# Editing a minibinder against a DUF1850 domain-containing protein

The binder covered a surface of strands and loops on a DUF1850 domain-containing protein from Rhodobacterales. This surface offered an exposed strand edge, with aromatic and charged side chains nearby. All structures and binding effects described here were predicted by computer, not measured in a laboratory.

Target sequence: MTGRDRRKRTASVVPALVAMIFGMGGPLPAHACKVTGLSVVRLTDDTVLARAQAQEFTLIWRHSVTLTPVYAAYAIDADGTLRQTEERFAAHGPGMAFGGEGWQIRGDQMVLTLNRPIPQLILRSDIPHQNRLIAGDTEIDLTRWPGVPLEIRATPCKDPVR

Starting binder, 88 residues: MSEEEIVEKIVEKIEEAVDETDVSPFDPEPEKLVEVEVGDIEMEIEVGYDYVNVFVKNGMFIVSKDPENYRAFAEYVVENPEEVLEER

Modelled complex:
């Protein structure tokens, strides 16, 4: 279990049932929008560097010691709120499972389930960590813009489709 | 306190938090170590293995562990107080 209780996992089932009744994966107030999206924005000048359509995305980077990927998963809620939902990485032996709460072994990975709202998500990282963003069928290589603060921003439904 | 002094103190506080936090490469959970106040700037610092998560009033910064990145973060915060330190 995460530091969040079991109810958060069961509550996700109830919202999914409501979403299935009212719509095809989009926010209920969306004006013909079927899915939320995101933009990668350079914060120094508010330039949109990349876009994707998705209701969720994953940040992936290389752990500097184990040299294996670390994944941080996020959902984009119907109102545009970003929410961290999962962190996972390779299990490297018994030391990885201390404490026990919130962490589970899934195959060869340690998985932490989260429910943490993030008002603004801003990343500043170095090329050796090989940061990538996966959203649906889209992969965005964040190492294309080293040395600048990047915001991962929800794309409102009233923007033109990209 | 000048903006340059504020930047230098923010970098020092992040470096102190990193130095005082013994994060194993096999420990999955970052640890919230330090609430920091420099001038009017309030931060909470979580130290992971490769990154620090710095919470300011209006968001979270994921900052790779490198003094140049700490400085760039601190400079951004000082130069953009309305975008970082004010609630929306």
């Amino acid at each position: 279990m995460t530091g969040r209780d079991r109810r958060k996992r069961t509550a996700s089932v109830v919202p999914a049932l409501v979403a299935m009744i009212f719509g095809m994966g989009g926010p209920l107030p969306a004006h013909a929008c079927k899915v939320t999206g995101l933009s990668v924005v350079r914060l120094t000048d508010d330039t949109v560097l990349a876009r994707a359509q998705a209701q969720e995305f994953t940040l992936i980077w290389r752990h500097s010691v184990t040299l294996t990927p670390v994944y941080a998963a996020y959902a984009i809620d119907a109102d545009g709120t970003l929410r961290q939902t999962e962190e996972r990485f390779a299990a490297h032996g018994p030391g990885m499972a201390f404490g026990g709460e919130g962490w589970q072994i899934r195959g060869d990975q340690m998985v932490l389930t989260l429910n943490r709202p993030i008002p603004q998500l801003i990343l500043r990282s170095d090329i050796p960590h090989q940061n990538r963003l996966i959203a649906g069928d889209t992969e965005i290589d964040l190492t294309r813009w080293p040395g600048v603060p990047l915001e991962i921003r929800a794309t409102p439904c009233k923007d033109p489709v990209r | 306190m000048s903006e340059e002094e504020i930047v230098e103190k923010i970098v020092e506080k992040i470096e102190e938090a990193v130095d005082e936090t013994d994060v194993s490469p096999f420990d999955p959970e970052p640890e919230k170590l330090v609430e920091v106040e420099v001038g009017d700037i309030e931060m909470e610092i979580e130290v992971g293995y490769d990154y620090v998560n710095v919470f300011v009033k209006n968001g979270m910064f994921i900052v790779s562990k490198d003094p140049e990145n700490y400085r760039a973060f601190a400079e951004y915060v000082v130069e953009n107080p309305e975008e970082v330190l004010e609630e929306r």

Binder residues M60 to S64 initially paired, backbone to backbone, with the target's Q120 to R124, while binder loops reached the target's H63, S64 and F89. Each candidate was built on the best design so far and compared with it.

## D50N and S64H

With D50N and S64H, the binder was far less likely to bind, by the model. Its loop residue D50 had hydrogen-bonded to the target's S64, and its own S64, on the pairing strand, to the target's R124 and D126 backbone. The candidate could not be placed reliably, and neither edit could be blamed alone.

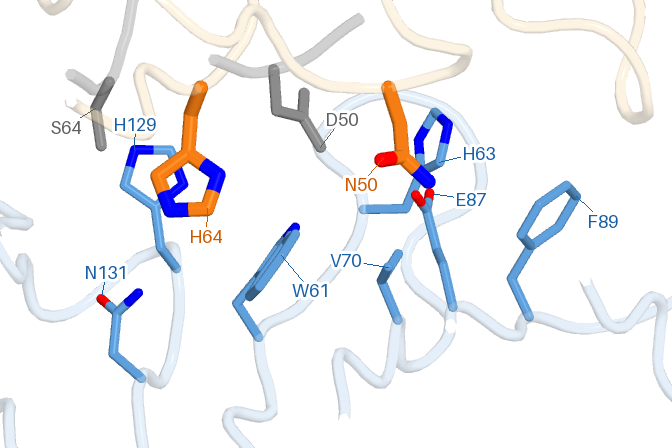
Binder edits D50N and S64H near the target's W61, H63 and H129, with old side chains gray, new ones orange and target residues blue. These views use one predicted model apiece and draw its polar contacts as dashes; the text goes by what most predictions agree on, which may be fewer bonds.

## G59S

G59S was computed to be favorable and was carried forward. At the start of the pairing strand, glycine had only grazed the target's Q120, whereas serine rested against it and formed a hydrogen bond. That small polar addition apparently outweighed the loss of a bond between binder N69 and target D126.

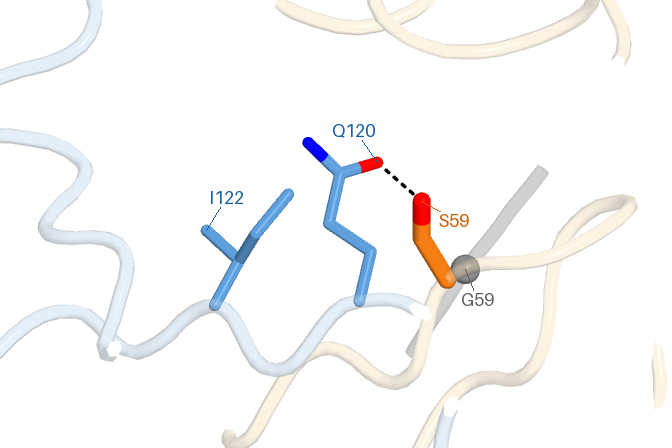
Binder edit G59S beside the target's Q120 and I122.

## L33I and S59P

The candidate carrying L33I and S59P scored far below the best design so far. Binder loop residue L33 had made no lasting target contact, while S59 had bonded to the target's Q120. No dependable binding position emerged. Proline, lacking both a hydroxyl and a backbone NH, was the likelier cause, though it was not tested alone.

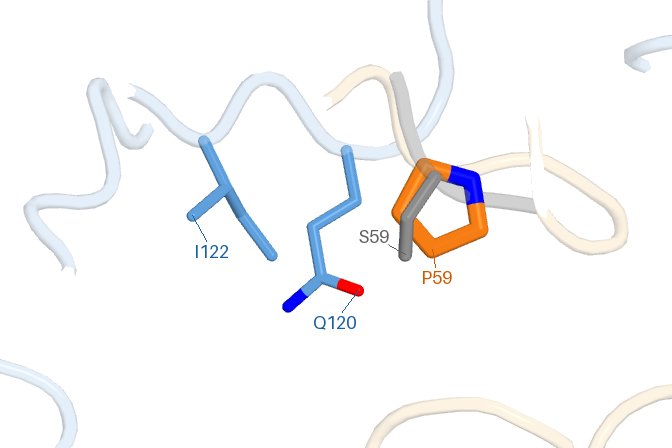
Binder edit S59P, overlaid on the earlier pose, with the target's Q120 and I122.

## E31K and F55P

Together, E31K and F55P were expected to give a much weaker binder. Loop residue E31 had no stable partner, and strand residue F55 merely brushed the target's R116, so lost contacts hardly explained why the model could not settle on a complex. Proline may have disrupted the binder's own sheet.

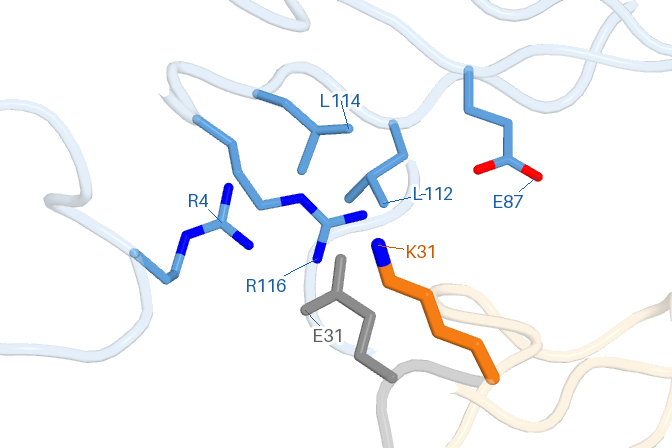
Binder edit E31K, overlaid on the earlier pose, with the target's E87, L114 and R116.

## M43F and M60W

M43F with M60W was computed to be strongly unfavorable. Binder strand position 43 stayed off the interface. M60 had lain against the target's I118 and paired with Q120 and I122, but the binder now docked differently, putting W60 against the target's H63, T66 and F89. Tryptophan may have been too bulky for the original site.

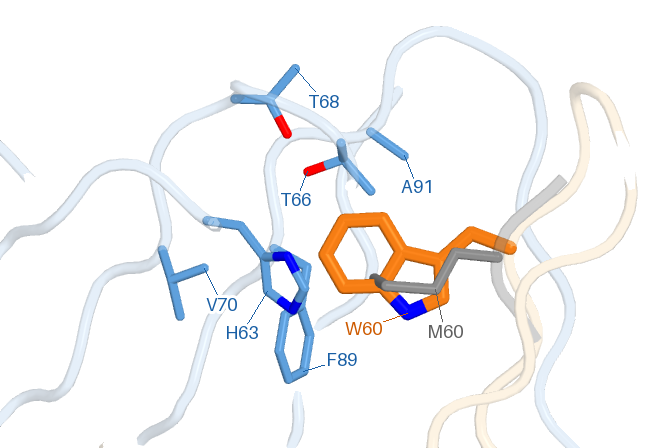
Binder edit M60W with the target's H63, T66 and F89, the old binder overlaid on the new pose.

## Y49K and I62Y

Predicted binding was far weaker with Y49K and I62Y. The binder's loop residue Y49 had leaned on the target's H63 and V65, whereas lysine found no steady partner. I62 had nestled against the target's L121 and L123. In a different binding arrangement, Y62 met F89 and A97 and paired with the M96 and F98 backbone. Either edit could have displaced the binder.

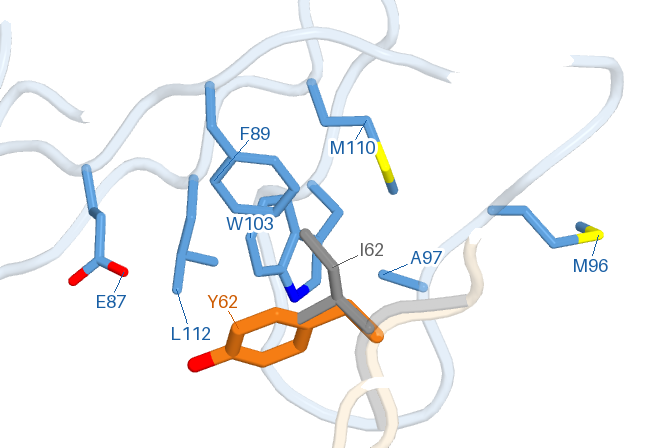
Binder edit I62Y with the target's F89, M96 and A97, the old binder overlaid on the new pose.

## I62V

I62V alone made the candidate much less likely to bind, by the model. Valine kept the backbone bond to the target's I122 but lost the one to R124, along with the contacts to L121 and L123. Elsewhere, binder F55 settled against target R116, and S59 loosened against Q120. Although only a carbon smaller, valine seemed unable to fill this hydrophobic site.

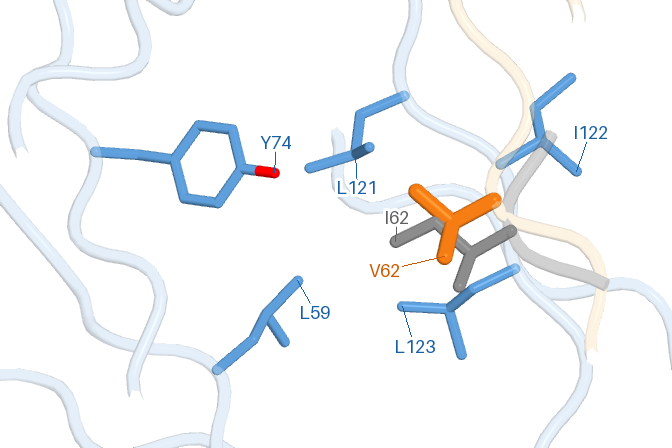
Binder edit I62V among the target's L121, I122 and L123.

## Y51K and I62A

Combining Y51K and I62A scored far below the best design so far. Binder strand residue Y51 had rested on the target's W61 and hydrogen-bonded to E87, while I62 had met L121 and L123. The candidate had no trustworthy placement. Alanine plausibly deepened the problem seen with valine, but the lost aromatic ring could also have mattered.

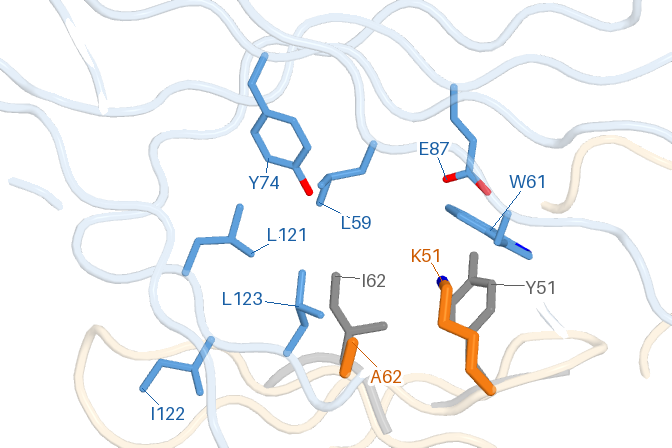
Binder edits Y51K and I62A, overlaid on the earlier pose, with the target's W61, E87, L121 and L123.

## D50N and N69S

The pairing of D50N with N69S was expected to yield a weaker binder. The binder docked differently: N50 left the target's S64 and H129 for E87, R116 and L114. Helix position 69, previously without a steady partner, bonded to the target's F98 backbone. Aspartate's charge may have helped hold the original arrangement, though D50N was never tested alone.

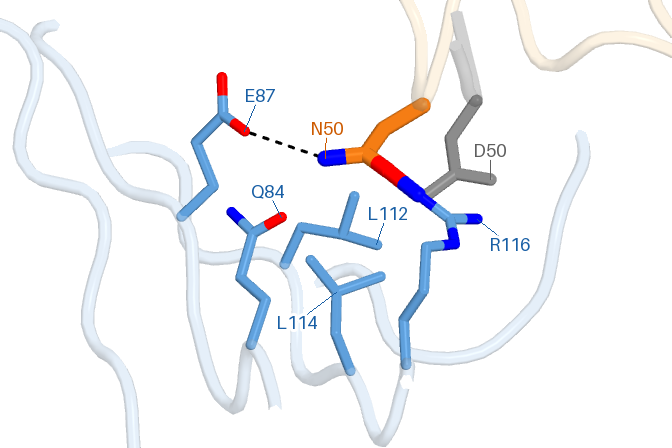
Binder edit D50N with the target's E87, L114 and R116, the old binder overlaid on the new pose.

## D27I and D50T

D27I plus D50T was computed to be unfavorable. Binder loop residue D27 had skimmed the target's F89, and isoleucine met A97 instead. T50 touched the target's W61 and H129 but lacked aspartate's hydrogen bonds to target S64. Like asparagine, threonine is polar but uncharged, again suggesting a role for the carboxylate.

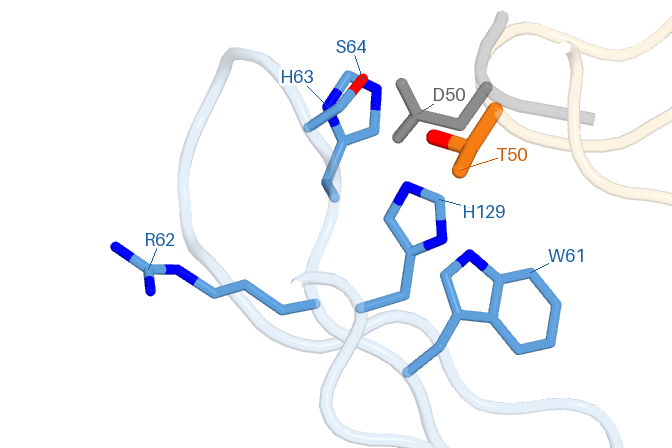
Binder edit D50T near the target's W61, S64 and H129.

## F55W and S64Y

F55W and S64Y scored about level with the best design so far and were not kept. Binder W55 lay against the target's I118, where phenylalanine had only brushed R116. Y64 traded serine's bond to the target's D126 for one to N131 and also touched W61 and H129. Both rings found room, with no net predicted benefit.

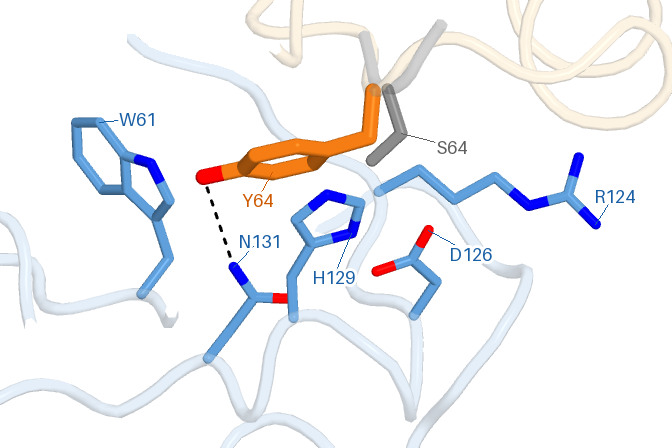
Binder edit S64Y near the target's W61, D126, H129 and N131.

## M60Y

M60Y made the candidate less likely to bind, by the model. Tyrosine preserved the backbone pairing and the contact with the target's I118, and added L121, but the binder shifted. As with tryptophan, a rigid ring probably fitted less easily than flexible methionine.

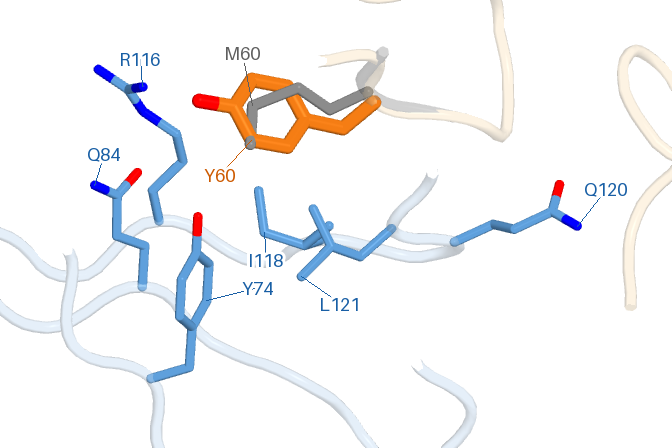
Binder edit M60Y beside the target's I118, Q120 and L121.

## E29L and G48R

With the loop edits E29L and G48R, the candidate scored above the best design so far, and both were kept. Leucine retained glutamate's contact with the target's W103, adding a backbone bond there and a contact with F89. Where glycine had no stable partner, R48 formed a salt bridge with the target's E87, despite the positive R116 nearby.

Binder P28 also reached target G100, while P25 lost its bond to H63 and E46 approached the like-charged E87. Covering aromatic rings and pairing opposite charges could each have helped.

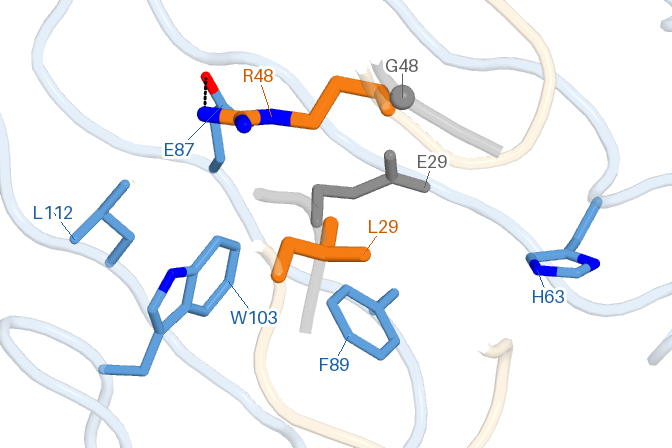
Binder edits E29L and G48R near the target's E87, F89 and W103.

## S64N and Y76Q

S64N with Y76Q was expected to make a stronger binder, and both edits were carried forward. Binder S64 had by then only grazed the target, whereas asparagine hydrogen-bonded to D126 and N131 and touched H129. On a binder helix, Q76 exchanged tyrosine's contact with the target's L43 for a hydrogen bond to R124.

Binder Y49 moved from the target's V65 to V70 and F89, I62 lost L123, and L29 lost its W103 bond. Amides both donate and accept hydrogen bonds, which likely suited this polar patch, but the credit could not be divided.

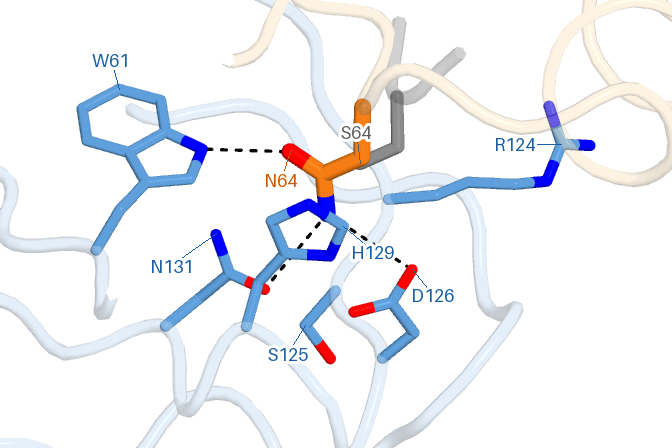
Binder edit S64N among the target's D126, H129 and N131.

## F55Y and I62L

F55Y combined with I62L was computed to be unfavorable, and neither was kept. Binder Y55 turned a glancing contact with the target's R116 into a hydrogen bond. L62 kept its backbone bond to the target's I122 but lost W61 and L121. Elsewhere, binder Y51 gained a bond to target Q84, while D50 lost its bond to H129 and F26 left H92. Leucine matches isoleucine in size, so shape may have mattered.

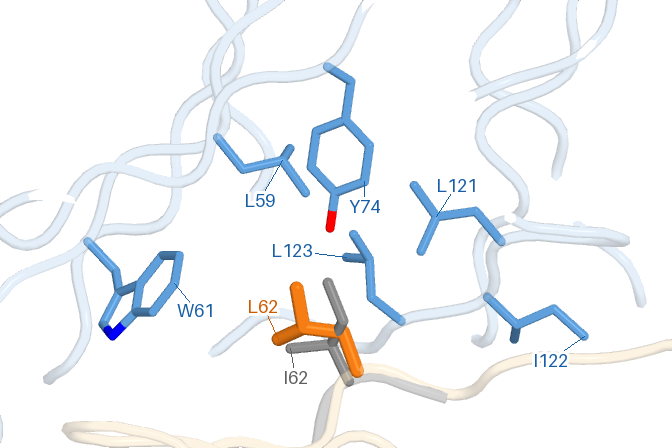
Binder edit I62L near the target's W61, L121 and I122.

## The final design

The best design overall carried E29L, G48R, G59S, S64N and Y76Q. It scored far above the start, with a confidently modelled interface.

Final sequence: MSEEEIVEKIVEKIEEAVDETDVSPFDPLPEKLVEVEVGDIEMEIEVRYDYVNVFVKNSMFIVNKDPENYRAFAEQVVENPEEVLEER

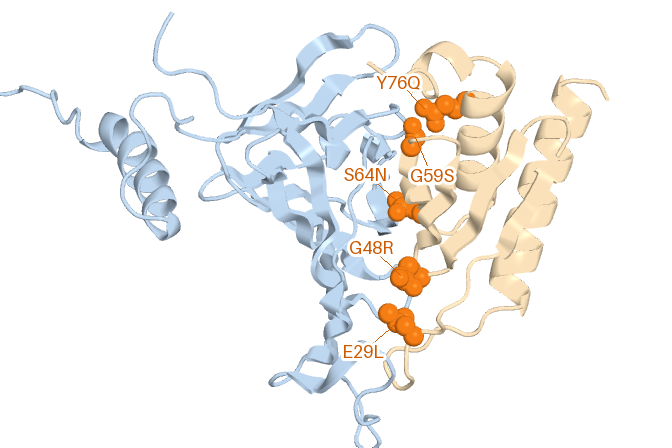
The whole final complex, with the target pale blue, the binder pale orange and side chains that differ from the start as orange spheres.

## What this target wants from a binder

The predictions favored a binder strand paired with the target's Q120 and I122. Along it, they preferred serine at 59 for Q120, flexible methionine at 60 against Y74 and I118, and isoleucine at 62 against W61 and L121.

Around that core, the evidence came from paired edits. It favored keeping binder D50 for the target's S64 and H129, and aromatic Y49 and Y51 near H63 and W61. It also supported a hydrophobic side chain at 29 for the target's F89, a positive one at 48 for E87, and amides at 64 and 76 for D126, N131 and R124.

The predictions argued against aromatic rings at 60, any tested replacement of I62, uncharged substitutes for D50, and proline at 55 or 59. Extra contacts did not generally pay off when the binder moved from its position along the target's strand edge.